The target is the 3-hydroxyacyl-[acyl-carrier-protein] dehydratase FabZ from Dechloromonas aromatica.

Target sequence: MDIIEILEHLPHRYPFLLVDRVLEIEPGKSIHAYKNVTINEPFFVGHFPHHPVMPGVLIMEALAQAAGILSFKSMDEKPSPDTVFYFAGIDEARFKKPVMPGDQLHLHIEIERQMRGVWKYKAEARVDGQLAASAKLMCAKRDL

Starting minibinder sequence: SLFEKKFASKEMVQYFLGLALSLAKSISKDDPEKFKKYEDKIKKFDEENKKKGVTDYELLKFMYNLFN

Predicted starting complex, target first:
Amino acid sequence: MDIIEILEHLPHRYPFLLVDRVLEIEPGKSIHAYKNVTINEPFFVGHFPHHPVMPGVLIMEALAQAAGILSFKSMDEKPSPDTVFYFAGIDEARFKKPVMPGDQLHLHIEIERQMRGVWKYKAEARVDGQLAASAKLMCAKRDL
Amino acid sequence: SLFEKKFASKEMVQYFLGLALSLAKSISKDDPEKFKKYEDKIKKFDEENKKKGVTDYELLKFMYNLFN
């Protein structure tokens, strides 16, 4: 799944879209996607610390976006004005290593449970095969 | 540039504030004072920007600085 198809499954646009490519997807089960993290990322604008790192909250957002793609594909649906898919929680968030410019951030999401429009996921972000961050994510679908 | 002057939608702002609050809760675990500090910063940002709005740049800068 390239960026053109990703744009059909997520409402996010610059500067908030954080998924560049989907490598593998098994509807109802799992997704493997990635983001290339560059020195020119918009979240570095106006702030240049000694060690530029991708903020952990944006790593969680990238994982949530990959989870959103998985859930829309699993439902055979696309985002619409009549449906809200919103972020409901993060549990067990852990950050193991910094994500820096030059890294390819691999996003691994598995559906643990789906019931009545509530989705729970196991989420892992990896760089060079090593765990950078992990969490349990929860999203909810609500018809308007 | 348009990035520095473009307002984020109200929906996008509320989404990111909810994300920040959820992460703050997870990393604060059994420390309600630590969580309260994050919660107060998020509430202050929301109140200060509720009527005037916030640009995409200002939102990303807030998210960057909140946990650093």
């Amino acid at each position: 799944m390239d960026i053109i198809e990703i744009l059909e499954h997520l409402p996010h646009r610059y500067p908030f879209l954080l998924v560049d490519r989907v490598l593998e997807i098994e509807p109802g089960k799992s997704i493997h996607a990635y983001k290339n993290v560059t020195i020119n990322e918009p979240f570095f604008v106006g702030h240049f610390p000694h060690h530029p790192v991708m903020p952990g909250v944006l790593i969680m957002e990238a994982l949530a976006q990959a989870a959103g793609i998985l859930s829309f594909k699993s439902m055979d649906e696309k985002p619409s004005p009549d449906t809200v898919f919103y972020f409901a929680g993060i549990d067990e968030a852990r950050f193991k290593k910094p994500v820096m410019p030059g890294d390819q951030l691999h996003l691994h999401i598995e559906i643990e449970r789906q019931m009545r429009g509530v989705w729970k996921y196991k989420a892992e972000a990896r760089v060079d095969g090593q765990l950078a961050a992990s969490a349990k994510l929860m999203c909810a679908k609500r018809d308007l | 540039s348009l990035f520095e002057k473009k307002f984020a939608s109200k929906e996008m702002v509320q989404y990111f504030l909810g994300l920040a609050l959820s992460l703050a809760k997870s990393i604060s675990k059994d420390d309600p004072e630590k969580f309260k500090k994050y919660e107060d910063k998020i509430k202050k940002f929301d109140e200060e920007n509720k009527k005037k709005g916030v640009t995409d740049y200002e939102l990303l800068k807030f998210m960057y600085n909140l946990f650093n």

All structures and binding effects described here come from computational prediction, and none has been measured.

Introducing L19Y into helix 1 of the binder is predicted to lower binding greatly, so the starting design remains the running best. The leucine lies against V57, E61 and F87 of the target, whereas with tyrosine the binder cannot be placed reliably. A large ring with a polar tip may not fit here, although so uncertain a model cannot show why.

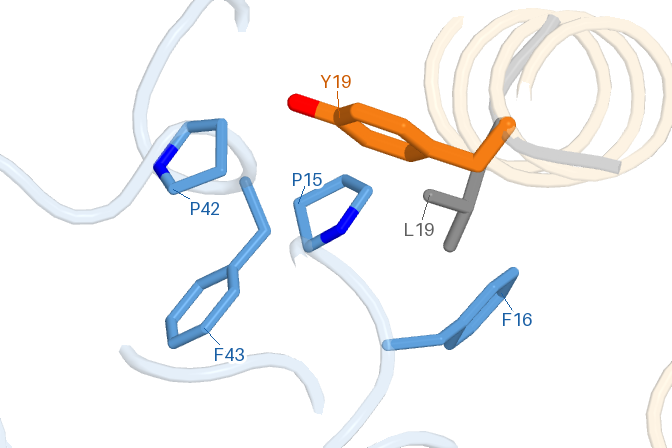
L19Y, with the old binder laid onto the new pose, showing the old side chain in gray, the new one in orange and target P15, F16, P42 and F43 in blue. Each close-up shows one of several predicted models, with close polar atoms joined by dashes; a bond that most other predictions lack is treated as absent in the text.

G18K, also in helix 1, is expected to be slightly beneficial for binding, and this design becomes the running best. Glycine has no lasting contact with the target, while lysine grazes target F87. Nearby, binder S22 exchanges its packing against target I90 for a hydrogen bond to that residue's backbone. The small gain may also reflect a steadier helix, since lysine favors helical structure much more than glycine does.

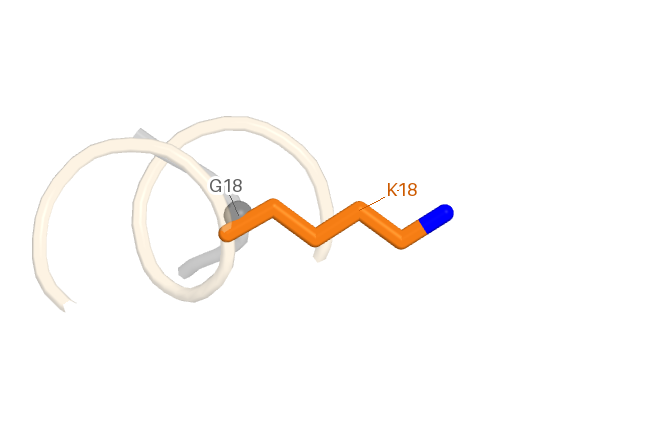
G18K, with no target residue close enough to be drawn.

Predicted binding after L19F is worse than that of the running best, and the edit is dropped. Phenylalanine keeps the leucine's contacts with target V57, E61, F87 and I90 and also reaches M60 and A64. Elsewhere, however, binder F3 loses target P15 and P42. The ring may be accommodated only by shifting the binder, so touching more residues locally need not mean a better fit.

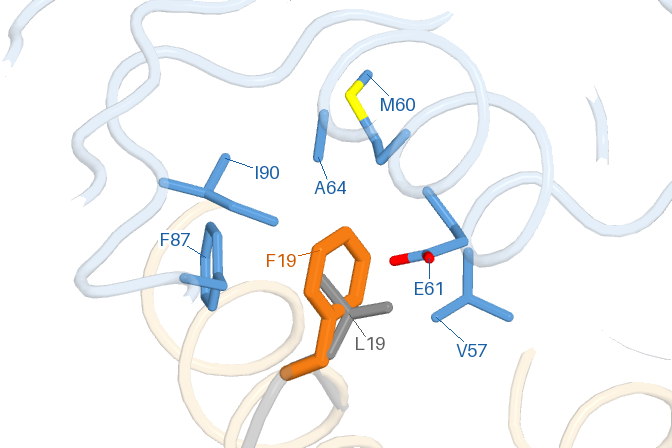
L19F among target V57, M60, E61, A64, F87 and I90.

Engineered into helix 3 of the running best, Y57L roughly preserves computed binding and is not carried forward. Leucine retains the tyrosine's contact with target V45 and adds P42, while binder F3 comes away from target P15, P42 and V45. These changes may offset one another, and the aromatic ring at position 57 appears dispensable.

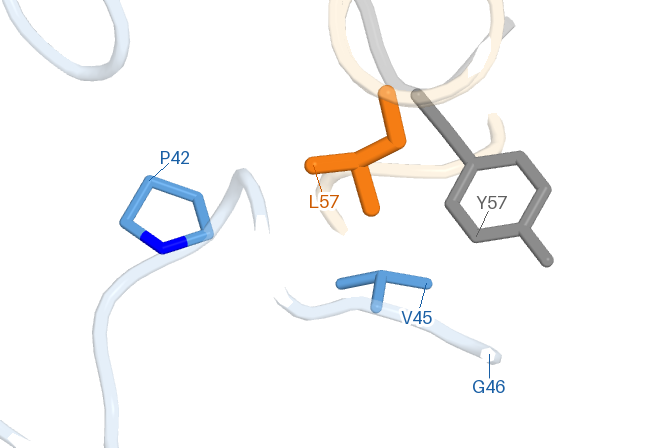
Y57L beside target P42, V45 and G46.

With L60F, the modelled binder grips the target about the same, leaving the running best unchanged. This helix 3 position faces a nonpolar patch formed by target P15, F16, P42 and F43. Phenylalanine covers the same patch and extends to target L58, although binder Y64 loses target F44 and H47. The site seems to accept a larger hydrophobic group without rewarding it.

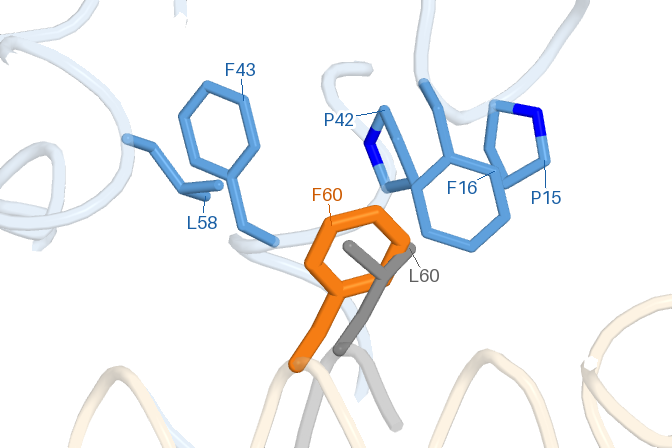
L60F against target P15, F16, P42, F43 and L58.

Introducing S22E into helix 1 is predicted to leave binding essentially intact, and serine is retained. The serine touches target F87 and hydrogen-bonds to the backbone of I90. Glutamate gives up that bond and lies along F87, G89 and I90 of the same target strand, which suggests that other contacts can stand in for it.

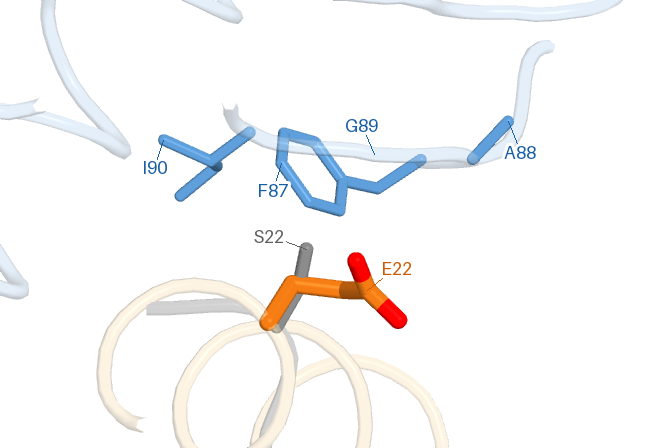
S22E alongside target F87, A88, G89 and I90.

Y57D and Y64K, made together in helix 3, are expected to be detrimental to binding, and neither is kept. Aspartate at 57 loses the contact with target V45. The tyrosine at 64 rests on target F44, H47 and P55 and hydrogen-bonds to the backbone of V53, but lysine keeps only P55. Charged side chains are plausibly poor substitutes on this largely nonpolar surface, though the loss cannot be assigned to either edit alone.

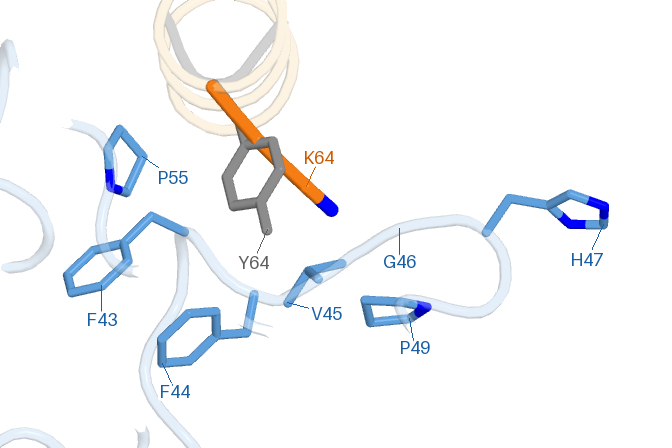
Y64K with target F43, F44, V45, G46, H47, P49 and P55.

Computed binding after L19W is far worse than that of the running best, so leucine stays. Its contacts with target V57, E61, F87 and I90 give way to a complex with no dependable arrangement. Together with the tyrosine and phenylalanine designs, this suggests that aromatic side chains are too bulky for position 19.

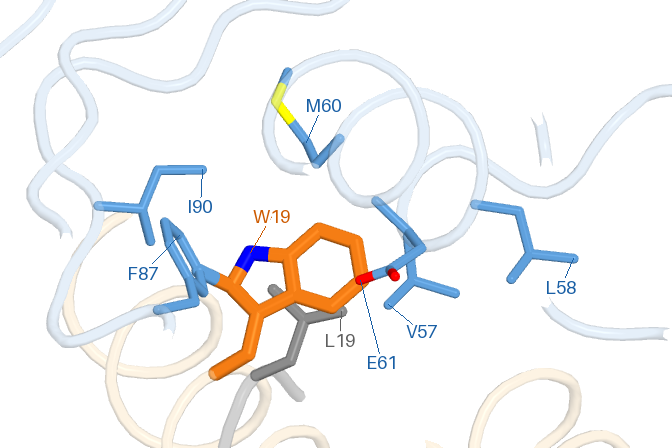
L19W with target V57, L58, M60, E61, F87 and I90.

Engineered together into the running best, F3M and Y57S tighten predicted binding, and both are carried forward. In the binder's N-terminal loop, F3 lies against target Y14, P15, P42 and V45, whereas methionine finds no consistent partner in this model. Serine at 57 only brushes target V45, on which the tyrosine rested. These diminished contacts do not explain the gain, and neither edit can be credited separately.

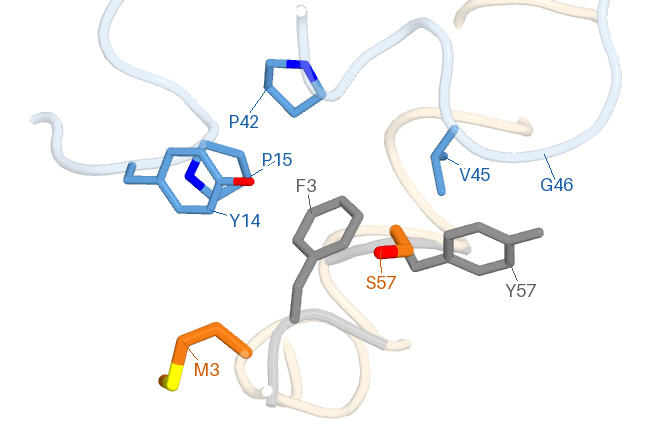
F3M and Y57S with target Y14, P15, P42, V45 and G46.

With M63K, the modelled binder grips the target far worse, and the edit is discarded. The helix 3 methionine sits against target V57, while lysine lies along target F16 and L58 and forms a salt bridge with E61. At the same time, binder Y15 loses both its hydrogen bond and its packing with that glutamate. The new ion pair probably cannot repay the cost of placing a charge among hydrophobic residues and displacing an existing partner.

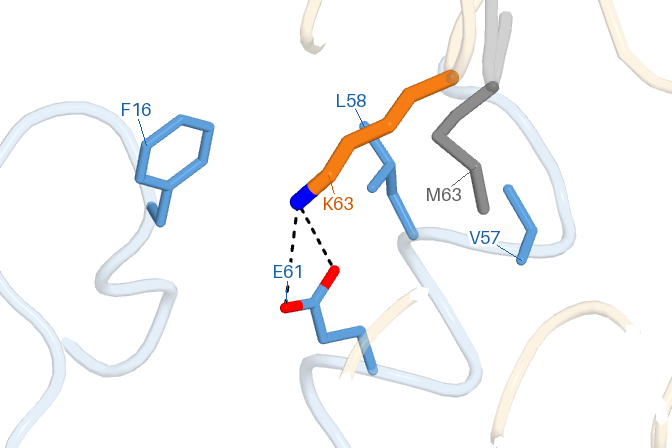
M63K among target F16, V57, L58 and E61.

Introducing E11Y into helix 1 is predicted to lower binding, so glutamate remains. It has no persistent contact with the target, and tyrosine gains one with target V84. Farther along the helix, however, binder S22 and S26 lose their hydrogen bonds to the backbone of target I90 and E92, respectively. A peripheral contact may thus pull the helix out of alignment with the target strand.

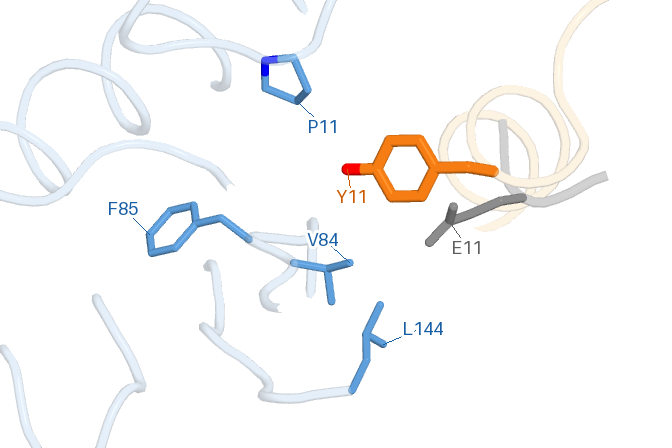
E11Y near target P11, V84, F85 and L144.

D56L, in helix 3, is expected to be beneficial for binding, and this design becomes the running best. Aspartate lies against target P15 and F16, whose side chains offer its charge no partner. Leucine rests on target F16, and binder M63 gains contacts with target F16 and L58. The likely advantage is that a nonpolar surface is now covered by a nonpolar group, without the cost of stripping water from a carboxylate.

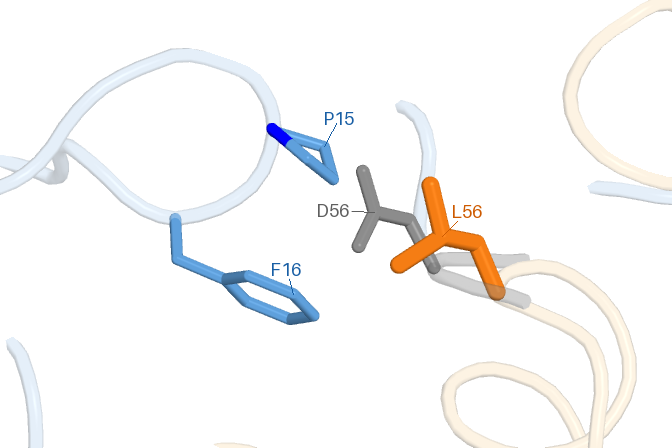
D56L beside target P15 and F16.

Predicted binding after L60I is slightly worse than that of the running best, and leucine is kept. Both isomers touch target F16, P42 and F43, but with isoleucine the neighboring binder L56 loses target F16. Branching close to the backbone may disturb how these adjacent helical turns share the patch.

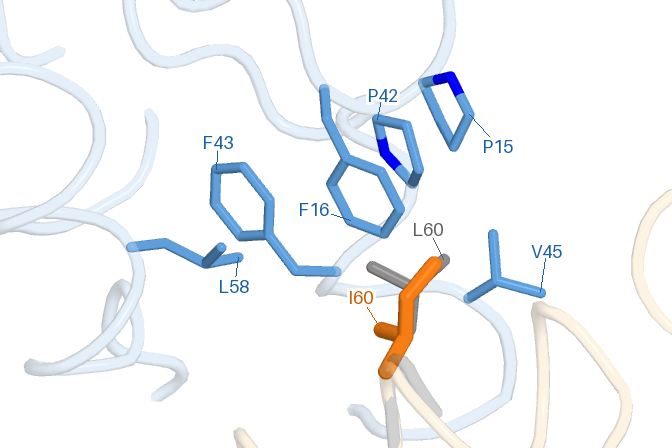
L60I with target P15, F16, P42, F43, V45 and L58.

Engineered into helix 1 of the running best, M12V leaves computed binding about where it was and is not adopted. Valine reaches target F16 just as methionine does. Binder L60 and M63 lose that residue, while binder Y64 gains a hydrogen bond to target H47. A shorter hydrophobic side chain appears sufficient at position 12.

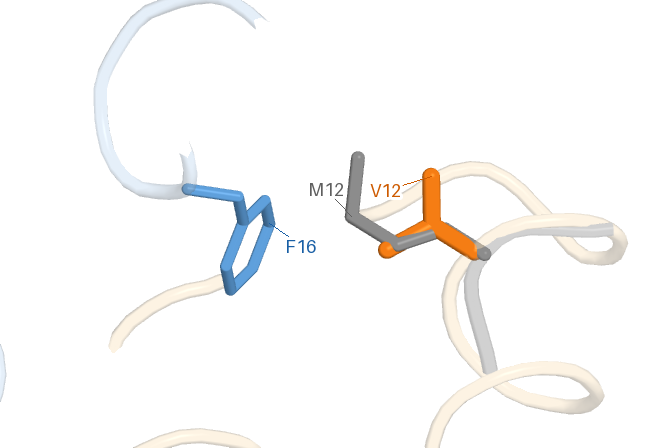
M12V beside target F16.

With L19I, the modelled binder grips the target about the same, and the running best stands. Isoleucine keeps target V57 and F87 but gives up the leucine's contacts with E61 and I90. Set against the aromatic edits, this tolerance suggests that size and aliphatic character matter more at position 19 than the exact branching.

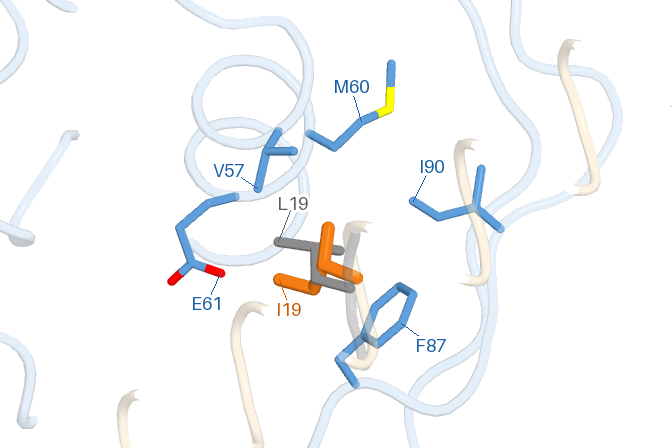
L19I among target V57, M60, E61, F87 and I90.

Introducing M12V and S22W together is predicted to lower binding greatly, and the pair is rejected. Valine again preserves the contact with target F16. Tryptophan spreads over target F87, A88, G89 and I90 without the serine's backbone hydrogen bond, and binder L23 and S26 both lose target I90. Because M12V alone is about neutral, S22W is the probable cause, perhaps by wedging helix 1 away from the strand.

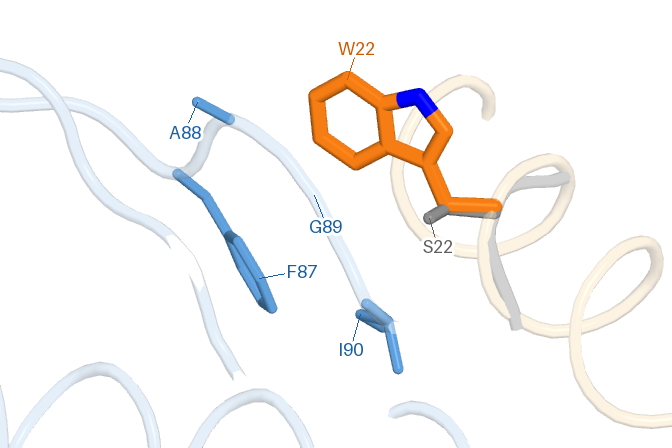
S22W alongside target F87, A88, G89 and I90.

S22T is expected to be detrimental to binding relative to the running best, so serine stays. Threonine touches target G89 and I90 but loses F87 and the hydrogen bond to the I90 backbone, and binder L19 also parts from target I90. The missing bond is unlikely to be the whole reason, since glutamate forgoes it without penalty. Threonine's branch next to the backbone may instead crowd a closely fitted spot.

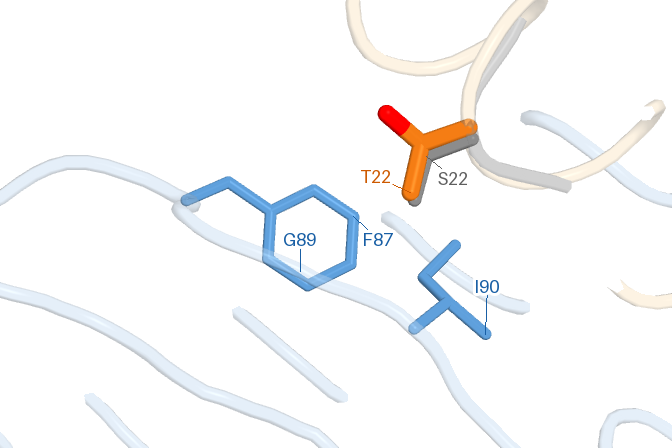
S22T beside target F87, G89 and I90.

The best design overall carries F3M, G18K, D56L and Y57S. It is predicted to bind far better than the starting design, with moderate confidence in its modelled interface.

Final sequence: SLMEKKFASKEMVQYFLKLALSLAKSISKDDPEKFKKYEDKIKKFDEENKKKGVTLSELLKFMYNLFN

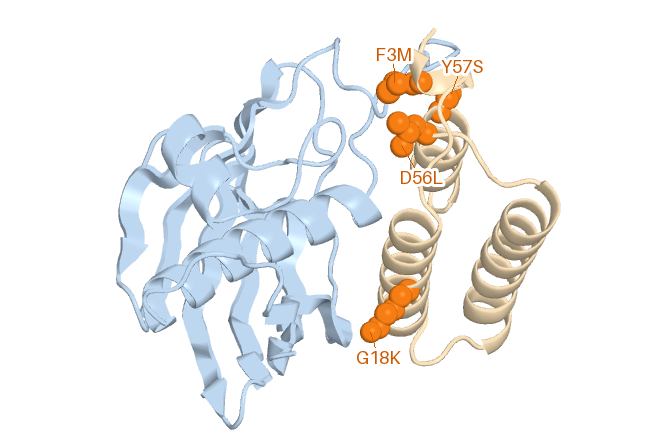
The whole final complex, with the target in pale blue, the binder in pale orange and the side chains changed by F3M, G18K, D56L and Y57S as orange spheres.

The predictions favor a binder whose helix 1 fits closely between the target helix bearing V57 and E61 and the strand bearing F87 and I90. Binder position 19 does best with leucine or isoleucine and poorly with aromatic rings. Position 22 suits serine and tolerates glutamate, but disfavors threonine and probably tryptophan. Binder Y15 hydrogen-bonds to target E61, binder L23 covers target V57, M60, I90 and F95, and binder S26 bonds to the backbone of target E92 and A93, although these positions are untested by edits. Lysine is slightly preferred to glycine at 18, and in the final model it bonds to the backbone of target F87.

On helix 3, the predictions favor hydrophobic side chains over the patch around target F16: leucine at 56, leucine or phenylalanine at 60, and methionine at 63. Binder Y64 extends the interface toward target F44 and P55, and replacing it and Y57 together with charged residues is unfavorable. Methionine at 3 and serine at 57 are supported only as a pair, with the methionine settling on target Y14, P15 and P42 in the final model. The predictions also argue against lysine at 63, even with a salt bridge, and against added bulk, such as tyrosine at 11, that gains a local contact while loosening established ones elsewhere.